User: My target is a putative D,D-carboxypeptidase-related protein from Gammaproteobacteria: MRTPSTIIPPLTELELTGQVQSHVIELPSQPNLIHQQVLAAFQQLQARAKHAGFNLDVVSSFRSFEQQLRIWNNKFNGLRPILDHDSQPLDPTILSEEEKVFAILRWSMLPGASRHHWGTEIDVCDYSALPQGYQLQLIPQEYDEGGYLASFSTWLDKNIADCGFYRPYRQDLGGVSREPWHLSYLPIAVEAQKEYTLALAIDTIRNADIQGKVAILTNIERIYTQYINNVSAPN

The starting binder is a nanobody: QLQLVESGGGLVQAGGSLRLSCTASGSYVYMGWFRQGPGKEREFVAYIFVSTDSTYYADSVKGRFTISRDNAKNTLYLQMNSLKSEDTAVYYCAAAGSWHDDSIVWGKGTRVTVSS

A model of the two together, with the target as the first chain:
């Protein structure tokens, strides 16, 4: 069956914020979900990667509102470490609530505001490039020069645009840190980003059982500009 | 799959000591100890990071508790000295396999009771 060629329906507010799964489907070979209109493009990219000697493997993809809320609250409450700009752990006992909010935002978006809610975002690696027994840490150093995934990452830079993908966190623009693993399907993600307004962000946070809510809402205009909307341009 | 097995809990008099152990069956980026006292939420006690061997402690246990690990046995320890009645809790070992994985692996917990 072919997808429609002319109109891509906009995501609803519930889809944008990851509160429903009506826009996503399960990948054929694993329990990860992606937006239904991304599947063909991702499979094309996987086939190209395979032909070039890489396995384009999925680390994570769609994340529900509730999954993102767990990540956020676990970090805020000290059940998970928070990493600094250099991927080194912060001391969880010295951070004020506002400091925690911005430290978490370096690597993890607010529930409701994550691009992963759209089903267009895929964290990728090549597990076959890792030594046996090595645990993927998902840090930039693994993809950089000298890392096990360096050749894979270089291939991604040169090839993902041909299948409609880009890296929204290709460089650190003063918001979310560089995430070389993070791919985004541009045709859907660009429209989702336009639809994700400041007002939607405020309403979503107001209604959530999220830790640090007062600090978040006090700073929400800065967070929206500097983190939520602050992504690299497509190449 | 990463699995965690704790041991070492028990009954001890105030001022006494216990050592908790947690053996991991896989690789991790951090391990830590958490506890849940009667009627309280689960709270952070200490953790150690694989890449740096850096240790971090909750204010309530600094100077009394020491976290350490034995890489050959893939085992995490919590040495608890100068125990107080407020240290009474179920102690849990926790670990994650990567920094961005949304799941935390928890042990079953081991009970520590400090009597006065």
């Amino acid at each position: 069956m072919r997808t429609p060629s002319t109109i891509i329906p906009p995501l609803t507010e519930l889809e944008l914020t990851g509160q429903v799964q009506s826009h996503v489907i399960e990948l054929p070979s694993q329990p990860n979900l992606i937006h239904q209109q991304v599947l063909a493009a991702f499979q094309q990219l996987q086939a190209r990667a395979k032909h070039a000697g890489f396995n384009l493997d999925v680390v994570s993809s769609f994340r529900s509102f509730e999954q993102q809320l767990r990540i956020w609250n676990n970090k805020f409450n000290g059940l998970r470490p928070i990493l600094d700009h250099d991927s080194q752990p912060l001391d969880p006992t010295i951070l004020s609530e506002e400091e925690k909010v911005f430290a978490i935002l370096r690597w993890s978006m607010l529930p409701g505001a994550s691009r992963h809610h759209w089903g267009t975002e895929i964290d990728v690696c090549d597990y076959s490039a890792l030594p046996q027994g090595y645990q993927l840490q998902l840090i930039p150093q693994e993809y950089d020069e000298g890392g096990y995934l360096a050749s894979f990452s270089t291939w991604l830079d040169k090839n993902i645009a041909d299948c409609g993908f880009y890296r929204p966190y290709r460089q650190d623009l003063g918001g979310v840190s560089r995430e070389p693993w993070h791919l985004s399907y541009l045709p859907i993600a660009v429209e989702a980003q336009k639809e994700y307004t400041l007002a939607l962000a405020i309403d979503t946070i107001r209604n959530a059982d999220i830790q640090g809510k007062v600090a978040i809402l006090t700073n929400i205009e800065r967070i929206y500009t500097q983190y939520i909307n602050n992504v690299s341009a497509p190449n | 799959q990463l699995q965690l097995v704790e041991s070492g809990g028990g009954l001890v008099q105030a001022g006494g000591s216990l050592r908790l152990s947690c053996t991991a069956s896989g690789s991790y980026v951090y391990m830590g100890w958490f506890r849940q006292g009667p009627g309280k939420e689960r709270e952070f006690v200490a953790y150690i990071f694989v890449s740096t061997d850096s240790t971090y402690y909750a204010d309530s246990v600094k100077g009394r508790f020491t976290i350490s690990r034995d890489n050959a046995k893939n085992t995490l320890y919590l040495q608890m000295n100068s125990l107080k009645s407020e240290d009474t809790a179920v102690y849990y070992c926790a670990a994650a396999g990567s920094w961005h994985d949304d799941s935390i692996v928890w042990g079953k917990g081991t009970r520590v009771t400090v009597s006065s």

How does it sit on the target?

Reply: The structures and outcomes here are all computed predictions, not measurements. With each chain numbered sequentially, the binder's CDR3 loop grips target Arg80 through backbone hydrogen bonds from Ser98, Trp99 and Asp101. Binder Tyr30, Tyr47, Phe49 and Trp99 gather around target Pro81, while binder Ser27 and Val29 rest against target Gln135 and Gln137.

User: The first round is V29S+F49Y+S98H. What happens?

Reply: Binder Val29 touches target Gln137, Phe49 lies against target Pro81 and Pro89, and Ser98 bonds to target Arg80. The combination is predicted to be tolerated, with no gain, so the starting design stays.

Ser29 adds a hydrogen bond to the backbone of target Leu136. Tyr49 bonds to the backbone of target Ser87 but leaves Pro81. His98 keeps the backbone bond and reaches target Val59, Gln137 and Leu138. These gains and losses may cancel.

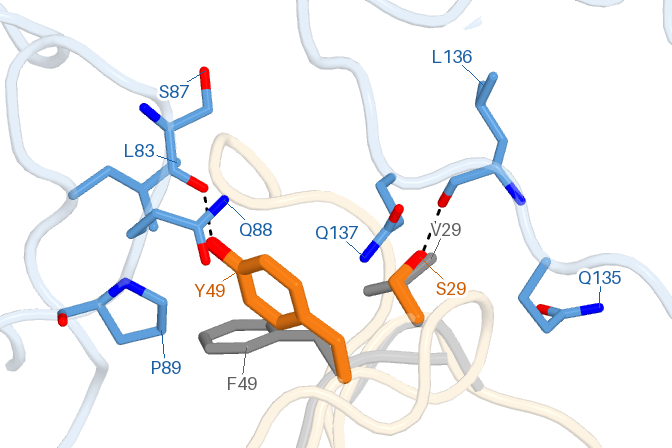
F49Y and V29S near target Ser87, Pro89, Leu136 and Gln137, with the old binder overlaid on the new pose, old side chains gray, new ones orange and target residues blue. Only one of the repeated predictions is pictured each time, with dashes for its possible hydrogen bonds; the text follows the consensus of the predictions, so the two can differ.

User: What about S98Y+I104W?

Reply: Binder Ser98 bonds to target Arg80, and Ile104 nestles against target Asn74, Leu79 and Arg80. This pair is predicted to be damaging and is dropped. No reliable pose emerges. Two bulky rings may crowd the loop, though neither can be blamed individually.

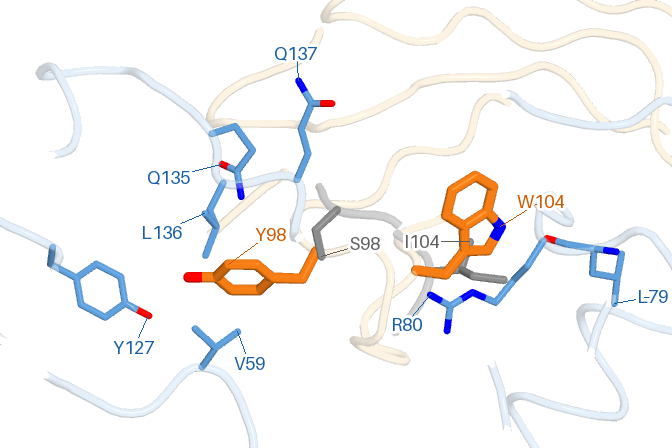
S98Y and I104W with target Leu79, Arg80 and Gln137.

User: And Y47V?

Reply: Binder Tyr47 leans on target Pro81. Replacing it with valine is predicted to be damaging, so tyrosine stays. The binder's placement becomes uncertain, perhaps because a short branched side chain cannot cover proline as a ring does.

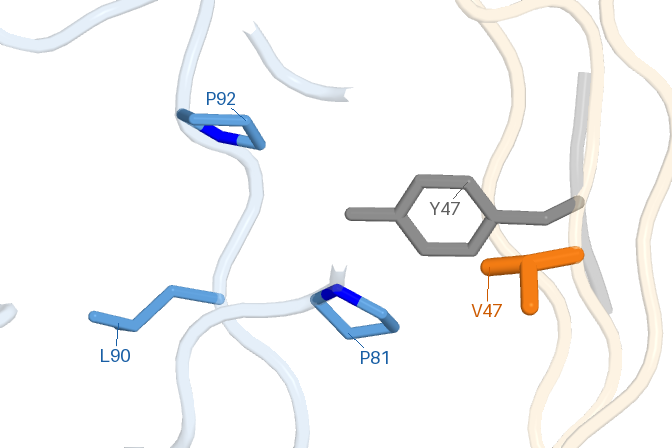
Y47V beside target Pro81, Leu90 and Pro92.

User: How does Y30F+H100Y fare?

Reply: Binder Tyr30 bonds to the backbone of target Leu79 and touches Pro81, while binder His100 contacts target Leu138. The mutations are predicted to be tolerated, but are not carried forward.

Phe30 lacks the hydrogen bond and lies against target Arg80 and Pro81. Tyr100 keeps target Leu138 and adds bonds to Trp181 and, through its own backbone, Arg63. Binder Ile104 also loses target Leu79, so the result may be an even trade.

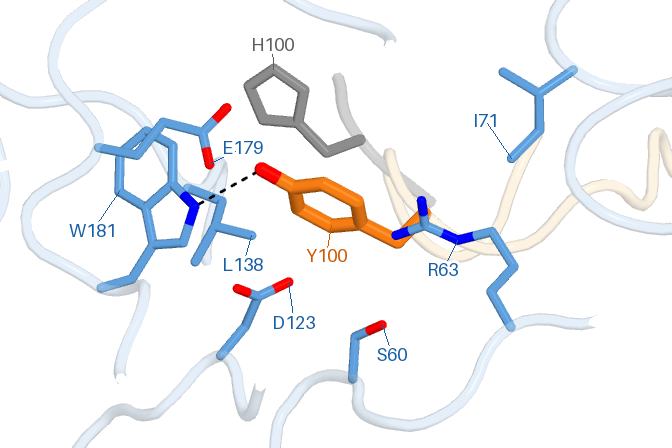
H100Y among target Arg63, Leu138 and Trp181.

User: What does D102N do?

Reply: Binder Asp102 sits against target Ile71. The swap is predicted to be damaging and is set aside, with no dependable pose to inspect. Since asparagine is similar in size but neutral, the negative charge may matter near target Arg63 and Arg80.

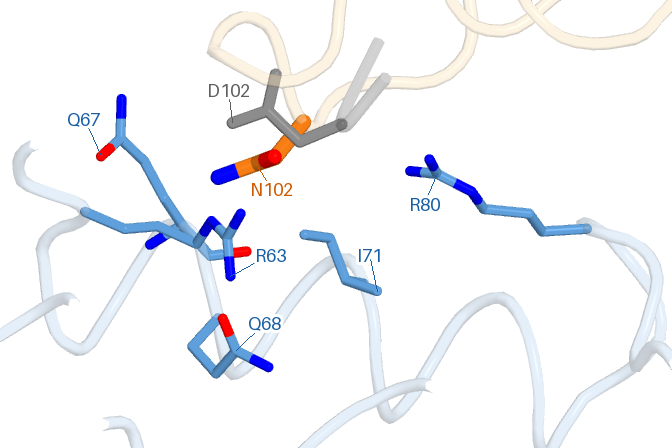
D102N near target Arg63, Ile71 and Arg80.

User: Next is Y30W.

Reply: Binder Tyr30 still holds the target's Leu79 backbone and touches Pro81. Tryptophan is predicted to be advantageous, and this becomes the best design so far.

Trp30 gives up the hydrogen bond and covers target Arg80 and Pro81. Binder His100 gains a backbone bond to target Arg63, while binder Ile104 loses target Leu79. Phenylalanine touches the same two residues as tryptophan, so the benefit may come from the larger ring surface.

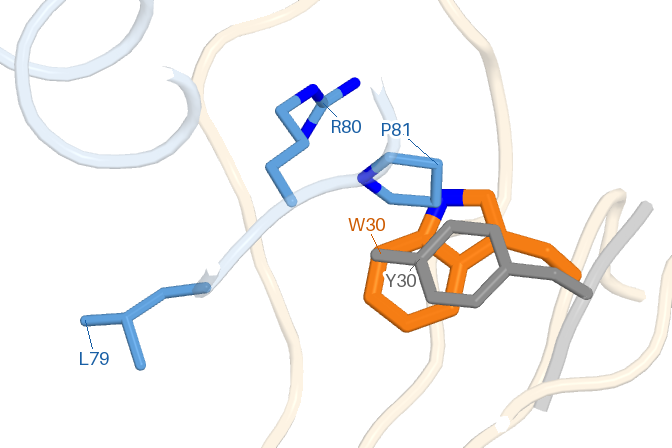
Y30W beside target Leu79, Arg80 and Pro81.

User: With Trp30 in place, what about G97R?

Reply: Binder Gly97 makes a backbone hydrogen bond to target Gln135. This mutation is predicted to be advantageous and is kept. Arg97 makes the same bond and nothing new, so the contacts do not explain the gain.

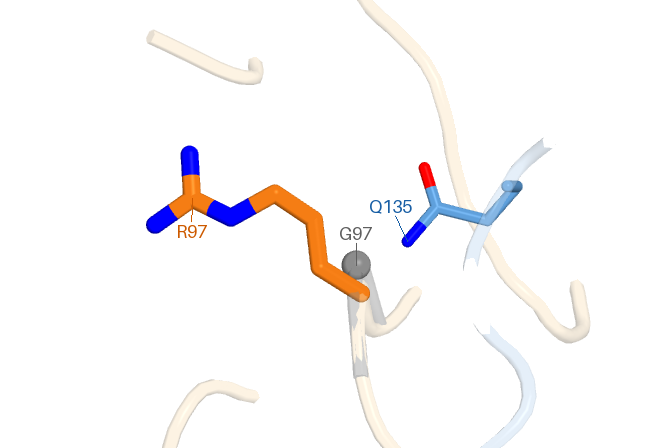
G97R next to target Gln135.

User: And V29A?

Reply: In the best design so far, binder Val29 contacts target Gln135 and Gln137. Trimming it is predicted to be damaging, so valine remains.

Ala29 only grazes both glutamines, and binder His100 loses its bond to target Arg63. The position may need either valine's bulk or a polar bond like serine's, although serine appears only alongside other mutations.

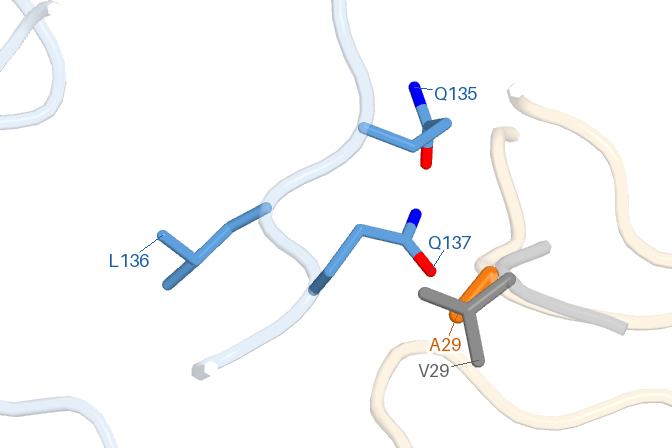
V29A facing target Gln135, Leu136 and Gln137.

User: What comes of Y56F+S103E+I104S?

Reply: Binder Tyr56 now rests on target Pro89, Ser103 brushes target Arg80, and Ile104 contacts target Asn74 and Arg80. Together the mutations are predicted to be advantageous, and all three carry forward.

Phe56 stays on target Pro89, and Ser104 hardly reaches target Arg80. Glu103 forms a salt bridge with target Arg70 and lies along Gln67 and Ile71. Binder Asp101 gains a salt bridge with target Arg63, which loses its bond to binder His100, and a backbone bond to target Arg80 passes from binder Asp101 to Asp102. Better charge pairing is a plausible reason, but this round isolates no single mutation.

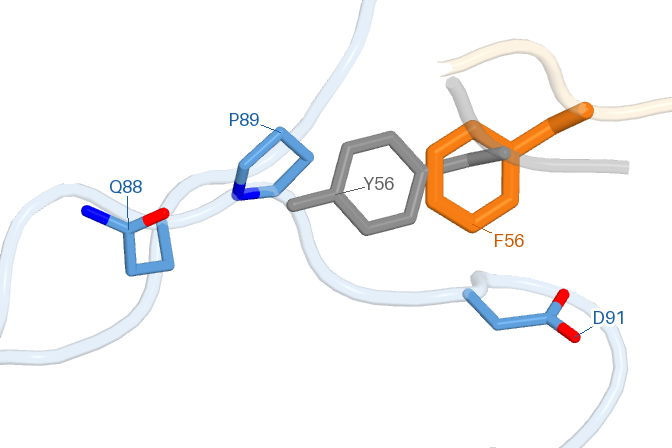
Y56F near target Gln88, Pro89 and Asp91.

User: What does H100Y do alone on this background?

Reply: Binder His100 now has a backbone bond to target Arg80 and touches the target's Trp107 and Trp181. Tyrosine is predicted to be tolerated, without benefit, so histidine stays.

Tyr100 meets target Val59 and Leu138 instead. Binder Phe56 spreads over target Leu90, Asp91 and Pro92, while binder Ser27 leaves target Gln135. One set of contacts seems to substitute for another.

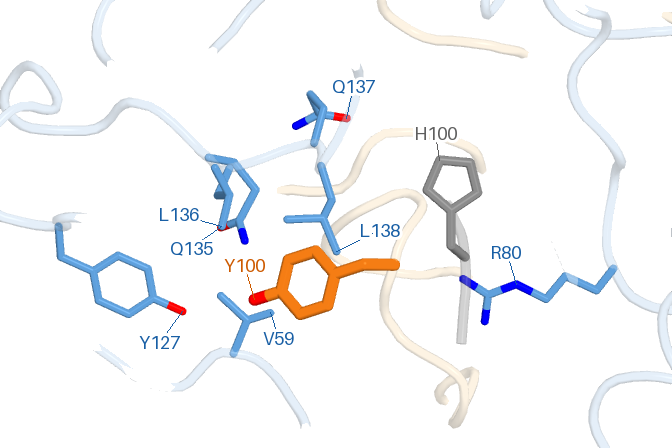
H100Y with target Val59, Arg80 and Leu138.

User: And the reversal F56Y?

Reply: Binder Phe56 lies on target Pro89. Restoring the hydroxyl is predicted to be neutral, and the best design so far keeps phenylalanine. Tyr56 makes the same contact, suggesting that the earlier triple mutation owes its gain to position 103, 104 or both.

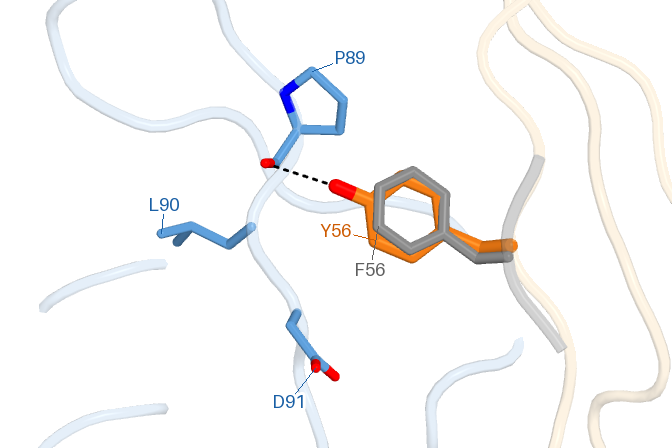
F56Y beside target Pro89, Leu90 and Asp91.

User: How about A96W?

Reply: Binder Ala96 has only a glancing contact with target Arg80. The mutation is predicted to be severely damaging and is discarded. No trustworthy pose results. Tryptophan may simply not fit at the base of CDR3.

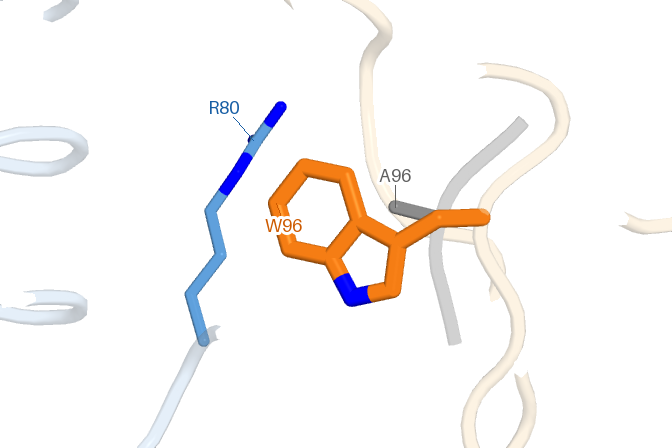
A96W next to target Arg80.

User: What happens with S104P?

Reply: Binder Ser104 just skims target Arg80. Proline here is predicted to be damaging, so serine is retained.

Pro104 sits loosely by target Asn74, Leu79 and Arg80. Binder Phe56 gains target Leu90, Asp91 and Pro92, and binder Lys62 pairs with that aspartate, so the contacts do not account for the decline. Proline's rigid backbone may strain the loop.

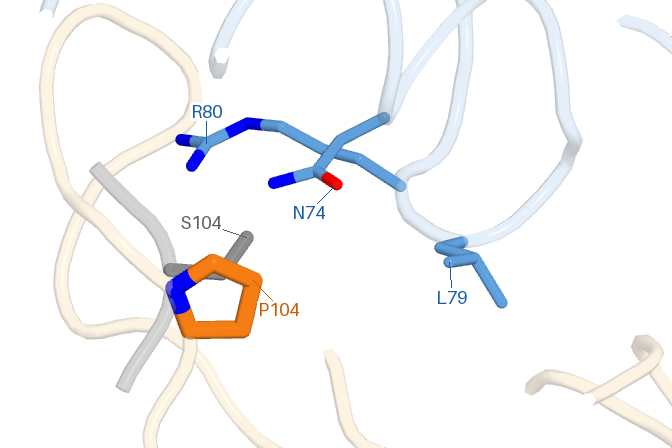
S104P near target Asn74, Leu79 and Arg80.

User: And D53G+E103D?

Reply: Binder Asp53 has no lasting target contact, while Glu103 pairs with target Arg70 and touches Gln67 and Ile71. This round is predicted to be strongly advantageous, and both mutations are kept.

Gly53 likewise makes no stable contact, and Asp103 forms a salt bridge with target Arg80. Binder Phe56 gains target Leu90, Asp91 and Pro92, while binder His100 loses target Trp181 and binder Asp102 loses its backbone bond to target Arg80. The shorter acid may suit this central arginine, or glycine may let its own loop settle. Their effects cannot be separated.

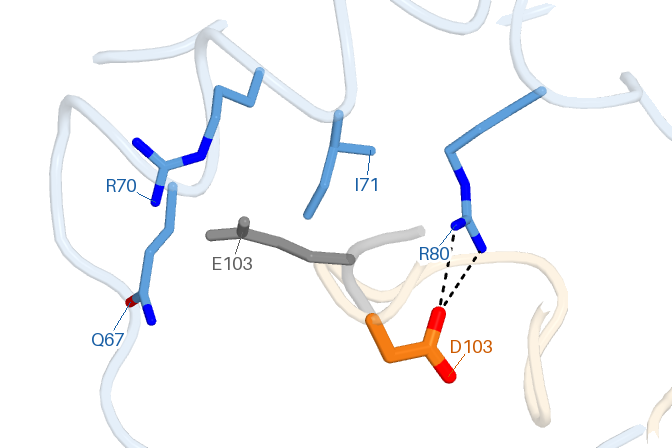
E103D among target Gln67, Arg70, Ile71 and Arg80.

User: Which design is best overall?

Reply: It carries Y30W+D53G+Y56F+G97R+S103D+I104S and is predicted to be far better than the start, with a confidently modelled interface.

Its sequence is: QLQLVESGGGLVQAGGSLRLSCTASGSYVWMGWFRQGPGKEREFVAYIFVSTGSTFYADSVKGRFTISRDNAKNTLYLQMNSLKSEDTAVYYCAAARSWHDDDSVWGKGTRVTVSS

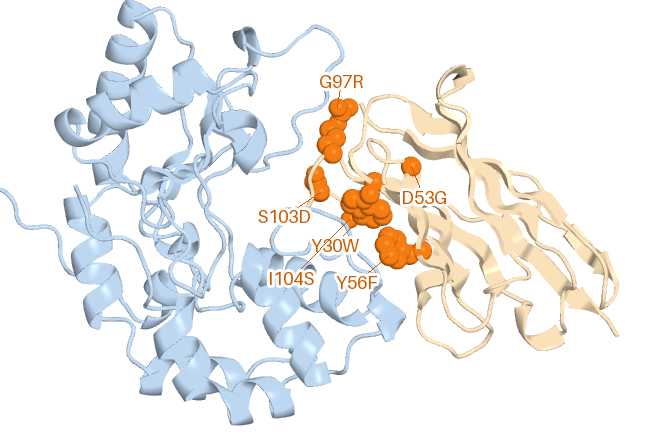
The final complex, with the target pale blue, the binder pale orange and side chains that differ from the start as orange spheres.

User: So what does this target want from a binder?

Reply: The predictions favor aromatic rings over the target's proline-rich loop: binder Trp30, Tyr47, Phe49 and Trp99 around target Pro81, and phenylalanine or tyrosine at binder position 56 over target Pro89.

They also favor acids facing the target's arginines. In the final model, binder Asp101, Asp102 and Asp103 pair with target Arg63, Arg70 and Arg80, respectively. Target Arg80 also bonds to the CDR3 backbone and to binder Ser104.

Elsewhere on the binder, they prefer arginine to glycine at 97 and accept histidine or tyrosine at 100. They disfavor alanine at 29, valine at 47, tryptophan at 96, neutral asparagine at 102, proline at 104, and large rings at 98 and 104 together.